# Reshaping a minibinder against a PqqD family protein

The target was a PqqD family protein from Bacillota: MKNFEIDDMQYRIDITDSGAIIFLNRKLVSINKPVYEFIINYIYYGLDKAEESLKINYLLKEKDKKEFIENMIKLFTKENIFSGLVREYNECR

The starting design was a minibinder of 65 residues: MTREEIKKKSLEILNIAYETGNFETAIEQVKALAALAFGGQSIESDDVGDLAYEIWIEFVEEKEQ

This is the structural model for those sequences.
Amino acid sequence: MKNFEIDDMQYRIDITDSGAIIFLNRKLVSINKPVYEFIINYIYYGLDKAEESLKINYLLKEKDKKEFIENMIKLFTKENIFSGLVREYNECR
Amino acid sequence: MTREEIKKKSLEILNIAYETGNFETAIEQVKALAALAFGGQSIESDDVGDLAYEIWIEFVEEKEQ
Repeated sequence: MKNFEIDDMQYRIDITDSGAIIFLNRKLVSINKPVYEFIINYIYYGLDKAEESLKINYLLKEKDKKEFIENMIKLFTKENIFSGLVREYNECR
Repeated sequence: MTREEIKKKSLEILNIAYETGNFETAIEQVKALAALAFGGQSIESDDVGDLAYEIWIEFVEEKEQ
């Protein structure tokens, strides 16, 4: 199991066959593989690379990529997790 | 349900999810069961989240043995 720091708080991520289970801000959240991969690419390479990886790995048209990311941002906003990523996306996109 | 019954049922659900690979539904069910321990608090409450996490950790430790 791995701890990653992406916001001001540490969180716990447990990798599963279907994606990952995250505990952060006293909330337990399940995410699927594409969302987990996006987060990992964001942590290591930044927002632009994470978006490019979606396009390449899942062959998404720009409209579908935008819909995926916006749904993911809604989830993160609802659960109050990954606020730095949420802020960067909203400010730079 | 008692707290012990809630934990036992939650671990059963997580074990099924382990075999099927579908944790999304299982996590939501565990959170719903955890809410029962607090007299109908929202699944969004901190106490419910803490109990769901406690159950998740017990499950993870069970699998690591």

The site centred on the target's strands, where hydrophobic Ile21, Phe23 and Leu28 lay among charged Arg12, Asp14 and Lys27. Neighbouring target loops supplied Thr16, Ser18 and Arg26. The binder covered this surface mainly with its second and third helices. All structures and outcomes here were computed, with effects judged by comparing predicted interfaces, and none was measured.

## The third helix and the loop before it

The first candidate combined F23N, G49M and D50Q, and was predicted to destabilize the complex severely. Binder Phe23 had rested against target Thr16 and Ile21, Gly49 had grazed target Phe23 and Arg26, and Asp50 had formed a salt bridge with that arginine. The variant could not be placed reliably on the target. Lost packing, crowding and lost charge were all plausible causes.

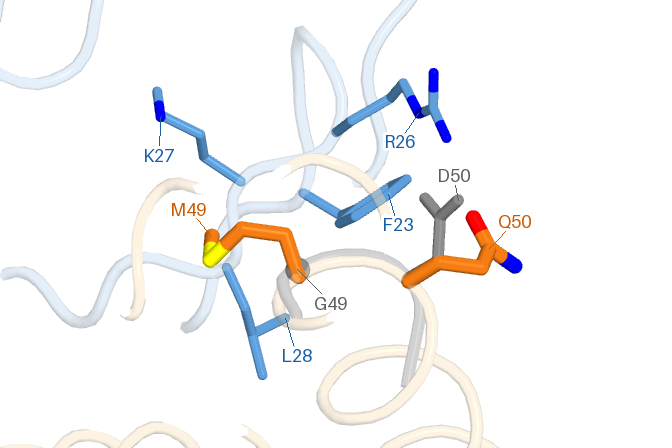
G49M and D50Q, overlaid on the earlier pose near target Phe23 and Arg26, with old side chains gray, new ones orange and target residues blue. The close-ups each come from a single predicted structure, whose polar contacts are dashed; some don't hold up in repeat predictions, and the text doesn't count them.

E64D was predicted to be tolerated, with no real gain, so the starting design remained the running best. Binder Glu64, at the end of the third helix, had no lasting target contact, and the shorter aspartate only brushed target Met1.

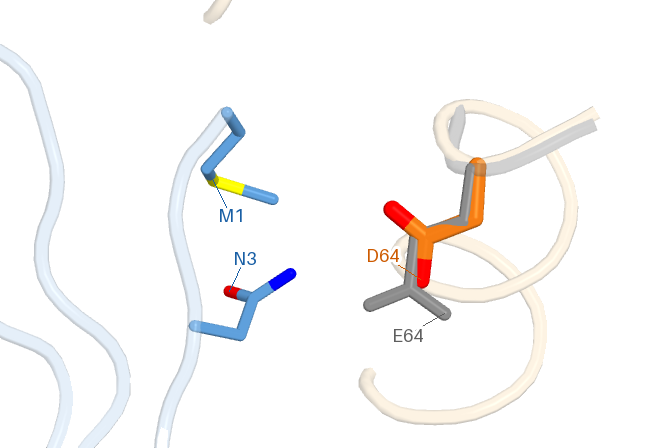
E64D near target Met1 and Asn3, with the old binder laid onto the new pose.

With E44Y, the modelled interface improved. Binder Glu44, in a loop, had made a backbone hydrogen bond to target Lys27. Tyrosine kept that bond and also lay against Lys78 and Glu79 on a target helix, while binder Asp46 gained a salt bridge to Lys27. An aromatic ring can cover the carbon stems of charged side chains, which probably helped. This candidate became the running best.

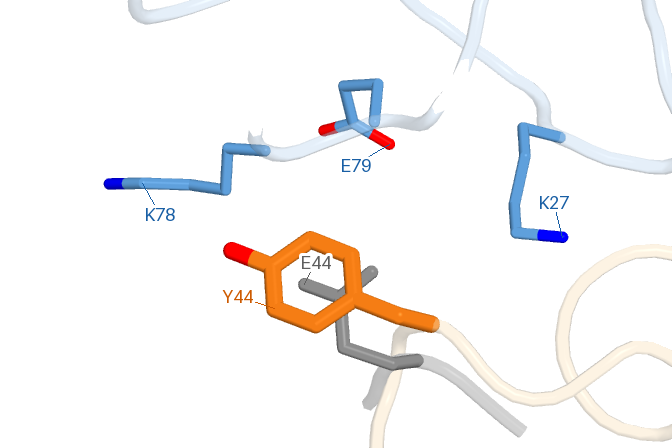
E44Y beside target Lys27, Lys78 and Glu79.

Y44W, G49E, W56M and V60N together were predicted to impair binding greatly. Besides replacing the new tyrosine, they removed binder Trp56, which had hydrogen-bonded to target Asp14 and covered Ile21 and Leu28. Methionine offers neither the broad ring nor its hydrogen-bond donor. Binder Gly49 and Val60 had made only glancing contact, but no dependable arrangement emerged and no substitution could be singled out.

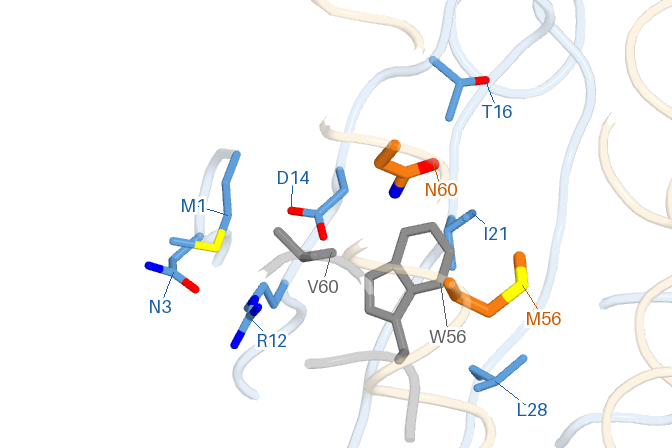
W56M and V60N near target Arg12, Asp14, Ile21 and Leu28.

## The two helices across the strands

A candidate carrying F23I, E24H, D50T and E64M underperformed by a wide margin in silico. Its position on the target was uncertain. Binder Glu24 had only skimmed target Ser30, and Glu64 had no regular partner. The likelier losses were therefore the binder's Phe23 ring and Asp50 charge, both also missing from the first candidate.

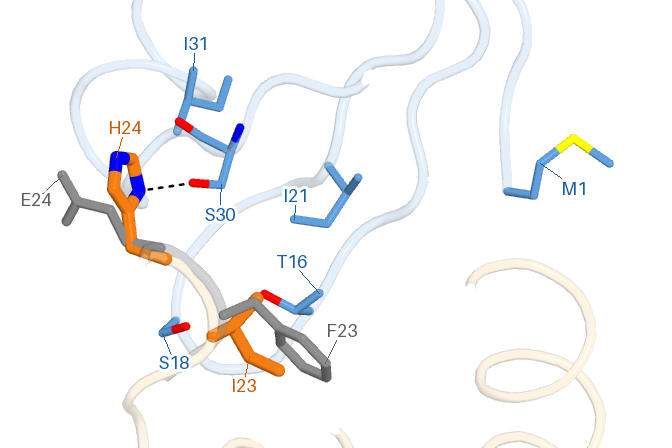
E24H and F23I near target Thr16, Ile21 and Ser30.

The combination of I13L, K31Y and Y44D was predicted to be highly damaging. In the running best, binder Lys31 hydrogen-bonded to the backbone of target Leu28 and paired with Glu79, while binder Ile13 made no steady contact. The new contacts were unresolved, but removing a positive charge and adding an acid near Glu79 may have been unfavorable, as may losing the Tyr44 ring.

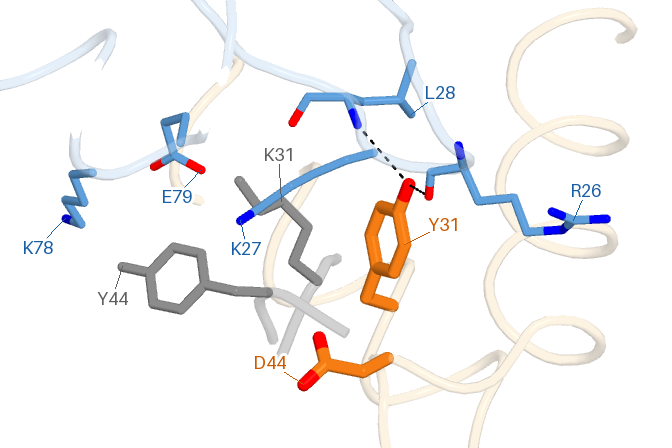
K31Y and Y44D near target Leu28, Lys78 and Glu79.

The modelled interface deteriorated sharply with D46Q, G49D, V60L and E64Y. Binder Asp46 had formed salt bridges with target Arg26 and Lys27, which neutral glutamine could not reproduce. The other replaced residues had touched the target lightly or not at all, although a side chain at position 49 may have lacked room. No trustworthy complex was available to settle this.

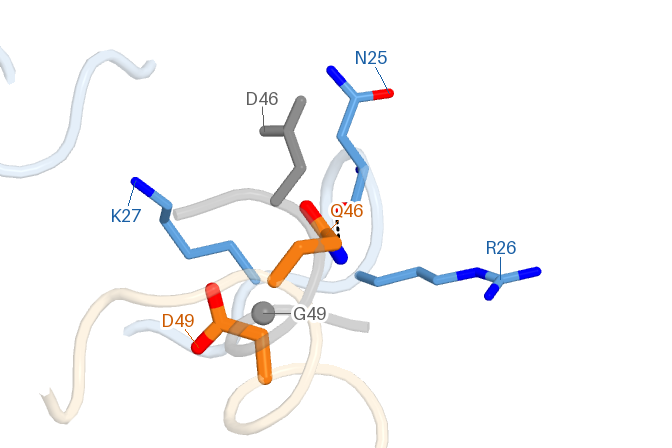
D46Q and G49D beside target Asn25, Arg26 and Lys27.

F23A alone was predicted to destabilize the complex profoundly. Cutting this second-helix side chain back to a methyl group removed the ring that had met target Thr16 and Ile21, and the binder no longer docked convincingly. The ring appeared to be an anchor, and its loss could also have explained the earlier candidates with asparagine or isoleucine here.

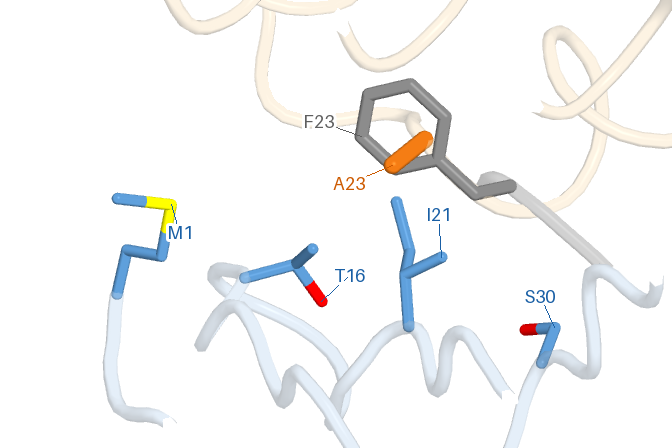
F23A near target Thr16, Ile21 and Ser30.

E24Q, G49W and D50Y jointly underperformed the running best in silico by a long way, leaving no well-defined complex. Binder Glu24 had been peripheral, but Asp50 had paired with target Arg26, and Gly49 had sat close to target Phe23 and Arg26. Light contact by glycine need not mean spare room, so tryptophan may have crowded the surface just as the salt bridge was removed.

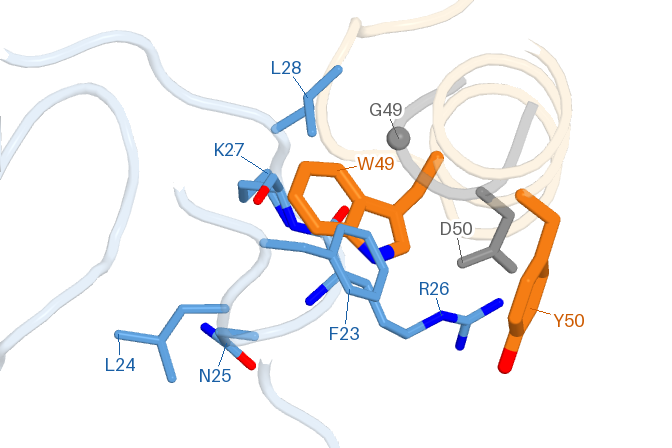
G49W and D50Y, overlaid on the earlier pose near target Phe23, Asn25 and Arg26.

The single substitution I57T was predicted to impair binding severely. Binder Ile57, on the third helix, had leaned against target Arg12, whereas the threonine variant found no reliable placement. Both side chains are branched, but threonine is smaller and polar, which suggested that this arginine was better served by a hydrophobic neighbour.

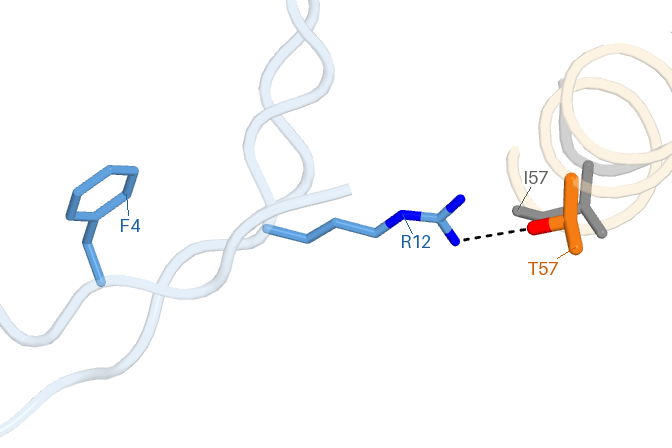
I57T beside target Phe4 and Arg12.

## The charged rim and the aromatic contacts

Under K31H, D46Y, W56I and I57W, the modelled interface deteriorated drastically. The replaced binder residues spanned the site: Lys31 had engaged target Leu28 and Glu79, Asp46 the basic Arg26 and Lys27, Trp56 the patch around Asp14, and Ile57 the side of Arg12. With the resulting geometry uncertain, the effect of each substitution remained unknown.

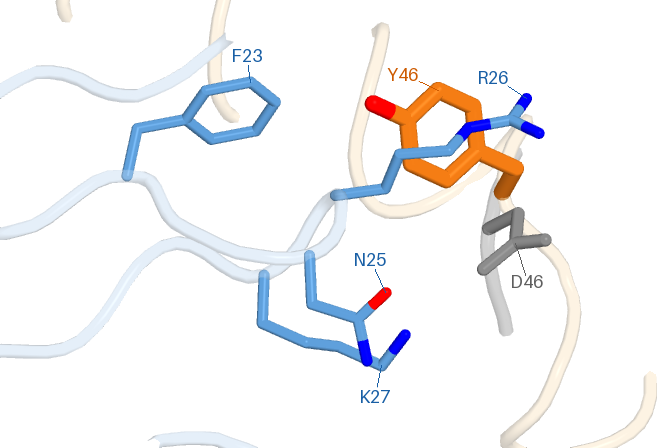
D46Y, overlaid on the earlier pose near target Arg26 and Lys27.

G21L, K31W, Y44N and K63I were together predicted to be very damaging, and gave no credible docking. Binder Gly21 had made a backbone hydrogen bond to target Ser18, and leucine may have strained its loop. The binder also gave up the Lys31 charge and Tyr44 ring that had faced target Glu79. Its Lys63 had no persistent contact to lose.

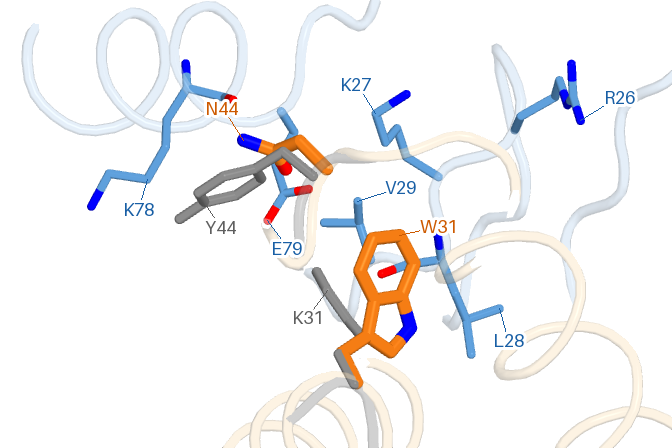
K31W and Y44N, overlaid on the earlier pose near target Leu28, Lys78 and Glu79.

The candidate with E24P, D46Y and Y53F outperformed the running best in silico. Binder Pro24 grazed target Ser30 as glutamate had, and Phe53 retained the tyrosine's packing against target Arg12 and Phe23. Binder Tyr46 traded salt bridges for packing along target Arg26 and Lys27, while Tyr44 lost its backbone hydrogen bond to Lys27.

Broader packing at 46, a less polar ring at 53 or a stiffer start to the second helix could each have helped. D46Y had also appeared in a poorly ranked candidate, a reminder that a group's result need not apply to each member. All three substitutions were carried forward.

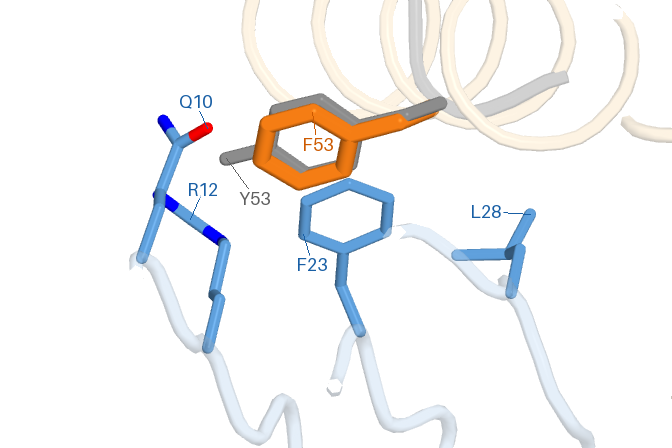
Y53F among target Gln10, Arg12, Phe23 and Leu28.

Combining F23W, I27V, Y44T and I57G was predicted to destabilize the complex greatly, and no clear binding mode remained. The binder's ring beside target Thr16 grew, while its Ile27, which had nestled against target Ile21, Leu28 and Ser30, shrank. Positions 44 and 57 also lost packing surface. Given I57T, the glycine was a reasonable suspect, though not an isolated one.

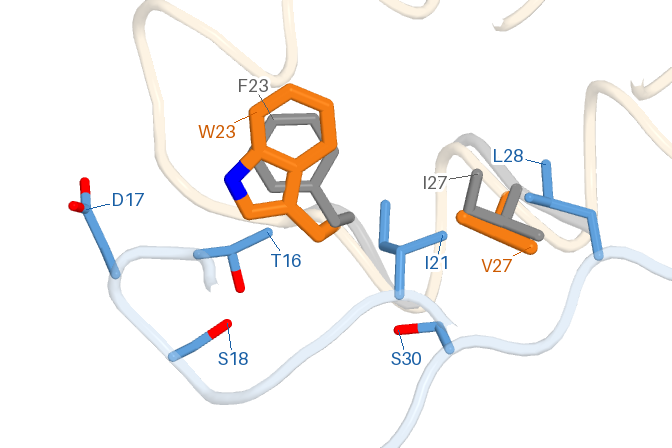
F23W and I27V near target Thr16, Ile21, Leu28 and Ser30.

K8A, N15D, F23Y and E62L were collectively predicted to be advantageous. Binder positions 8, 15 and 62 had no steady target contact before or after. Tyr23 preserved the packing against target Thr16 and Ile21, and binder Gly21 regained the backbone hydrogen bond to target Ser18 seen in the starting design. Tyrosine may have suited this partly polar edge, but the other substitutions could have acted through the binder's fold. All four entered the running best.

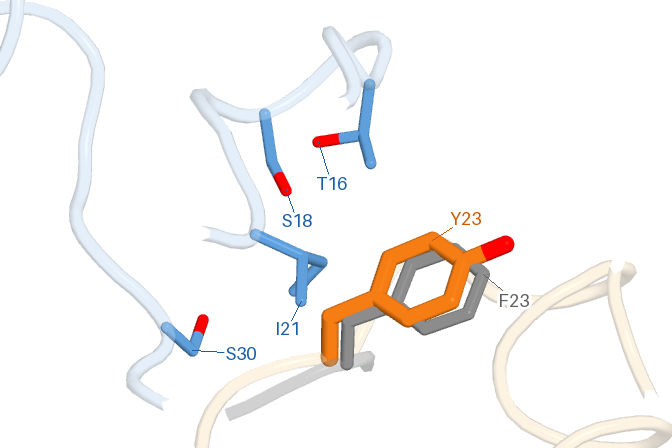
F23Y beside target Thr16, Ser18 and Ile21.

## Around target Arg12 and Arg26

F53Q was predicted to impair binding heavily. Binder Phe53 had lain against target Arg12 and Phe23, and with glutamine the complex became ill-defined. A flexible amide was probably a poor replacement for a flat ring, which can pack against both arginine and another aromatic side chain.

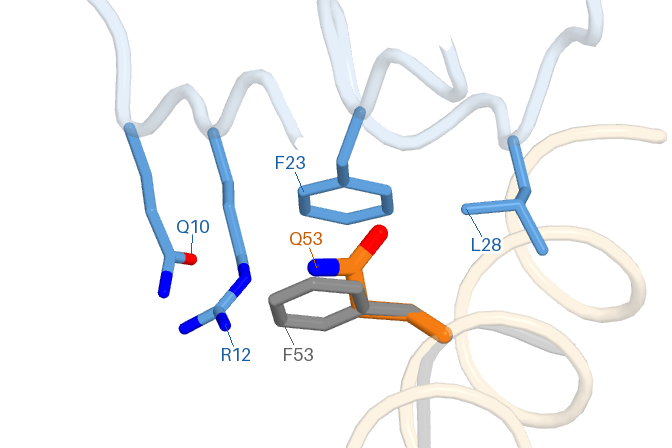
F53Q, overlaid on the earlier pose near target Arg12 and Phe23.

F53W underperformed in silico, though less severely than glutamine. Tryptophan still met target Arg12 and Phe23, so the contacts did not explain the decline. Its larger ring may simply have fitted less well, and the running best kept Phe53.

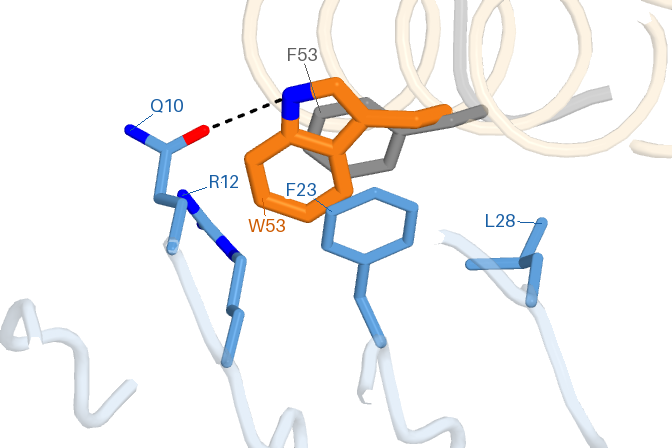
F53W among target Gln10, Arg12, Phe23 and Leu28.

With Y46E, the modelled interface deteriorated steeply. Binder Glu46 still lay against target Arg26 and formed a salt bridge with it, and binder Asp47 gained one too, but the tyrosine's packing against target Lys27 disappeared. Exposed charge pairs compete with water, and here they apparently could not make up for the ring. Tyr46 stayed.

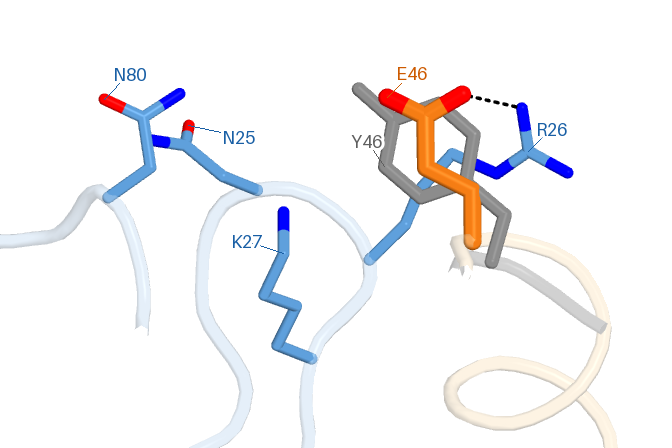
Y46E beside target Arg26, Lys27 and Asn80.

A candidate bearing P24Q, A52I, F53L and W56F was predicted to be strongly damaging, and could not be positioned with confidence. Binder Pro24 had by then settled against target Ser30, and Ala52 against target Leu28, where isoleucine may have been too bulky. Leucine removed the ring at 53, and phenylalanine at 56 could not donate a hydrogen bond to target Asp14. Their separate effects were unresolved.

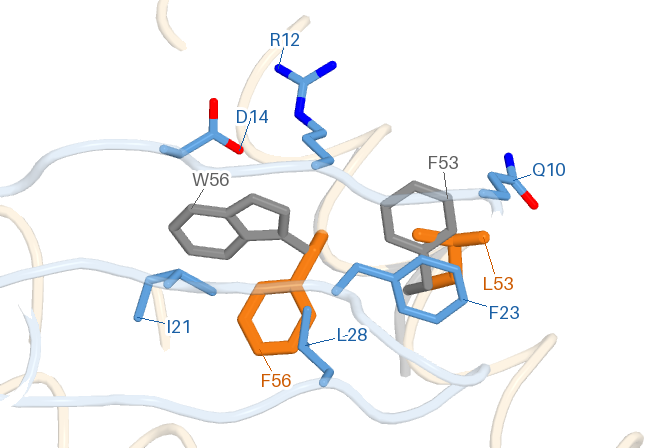
W56F and F53L, overlaid on the earlier pose near target Arg12, Asp14, Phe23 and Leu28.

## The interface as a whole

The best design overall carried K8A, N15D, F23Y, E24P, E44Y, D46Y, Y53F and E62L. It far outperformed the starting design in silico, and its interface was predicted with confidence.

Its sequence was: MTREEIKAKSLEILDIAYETGNYPTAIEQVKALAALAFGGQSIYSYDVGDLAFEIWIEFVELKEQ

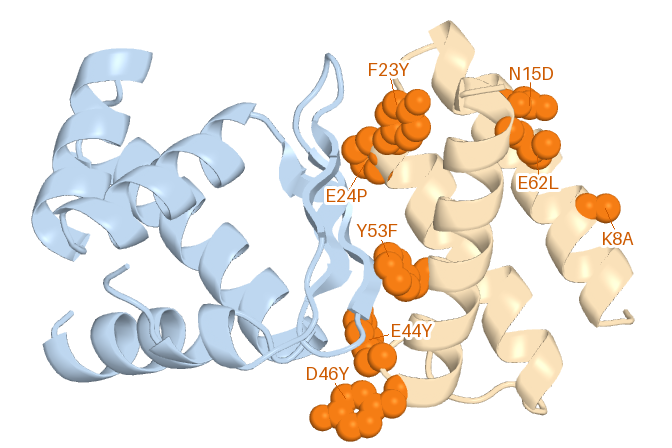
The whole final complex, with the target pale blue, the binder pale orange and side chains that differ from the start as orange spheres.

The predictions favored aromatic and hydrophobic cover over the target's strands. The clearest preferences were for tyrosine or phenylalanine at binder position 23 against target Thr16 and Ile21, phenylalanine at 53 against target Arg12 and Phe23, and isoleucine at 57 beside Arg12. Binder Ile27, Ala52 and Trp56 completed the core around target Leu28, though these were only changed in combinations.

At the charged rim, the predictions favored tyrosines over acids at binder positions 44 and 46, facing target Lys78 and Glu79, and Arg26 and Lys27, respectively. Binder Lys31 and Asp50 retained salt bridges to target Glu79 and Arg26, and binder Gly21 its backbone bond to Ser18. The substitutions to avoid were those that stripped the ring from 23, 46 or 53, enlarged it at 53, or made 57 smaller and polar. Less directly, the predictions also argued for leaving binder Lys31, Gly49, Asp50 and Trp56 unchanged.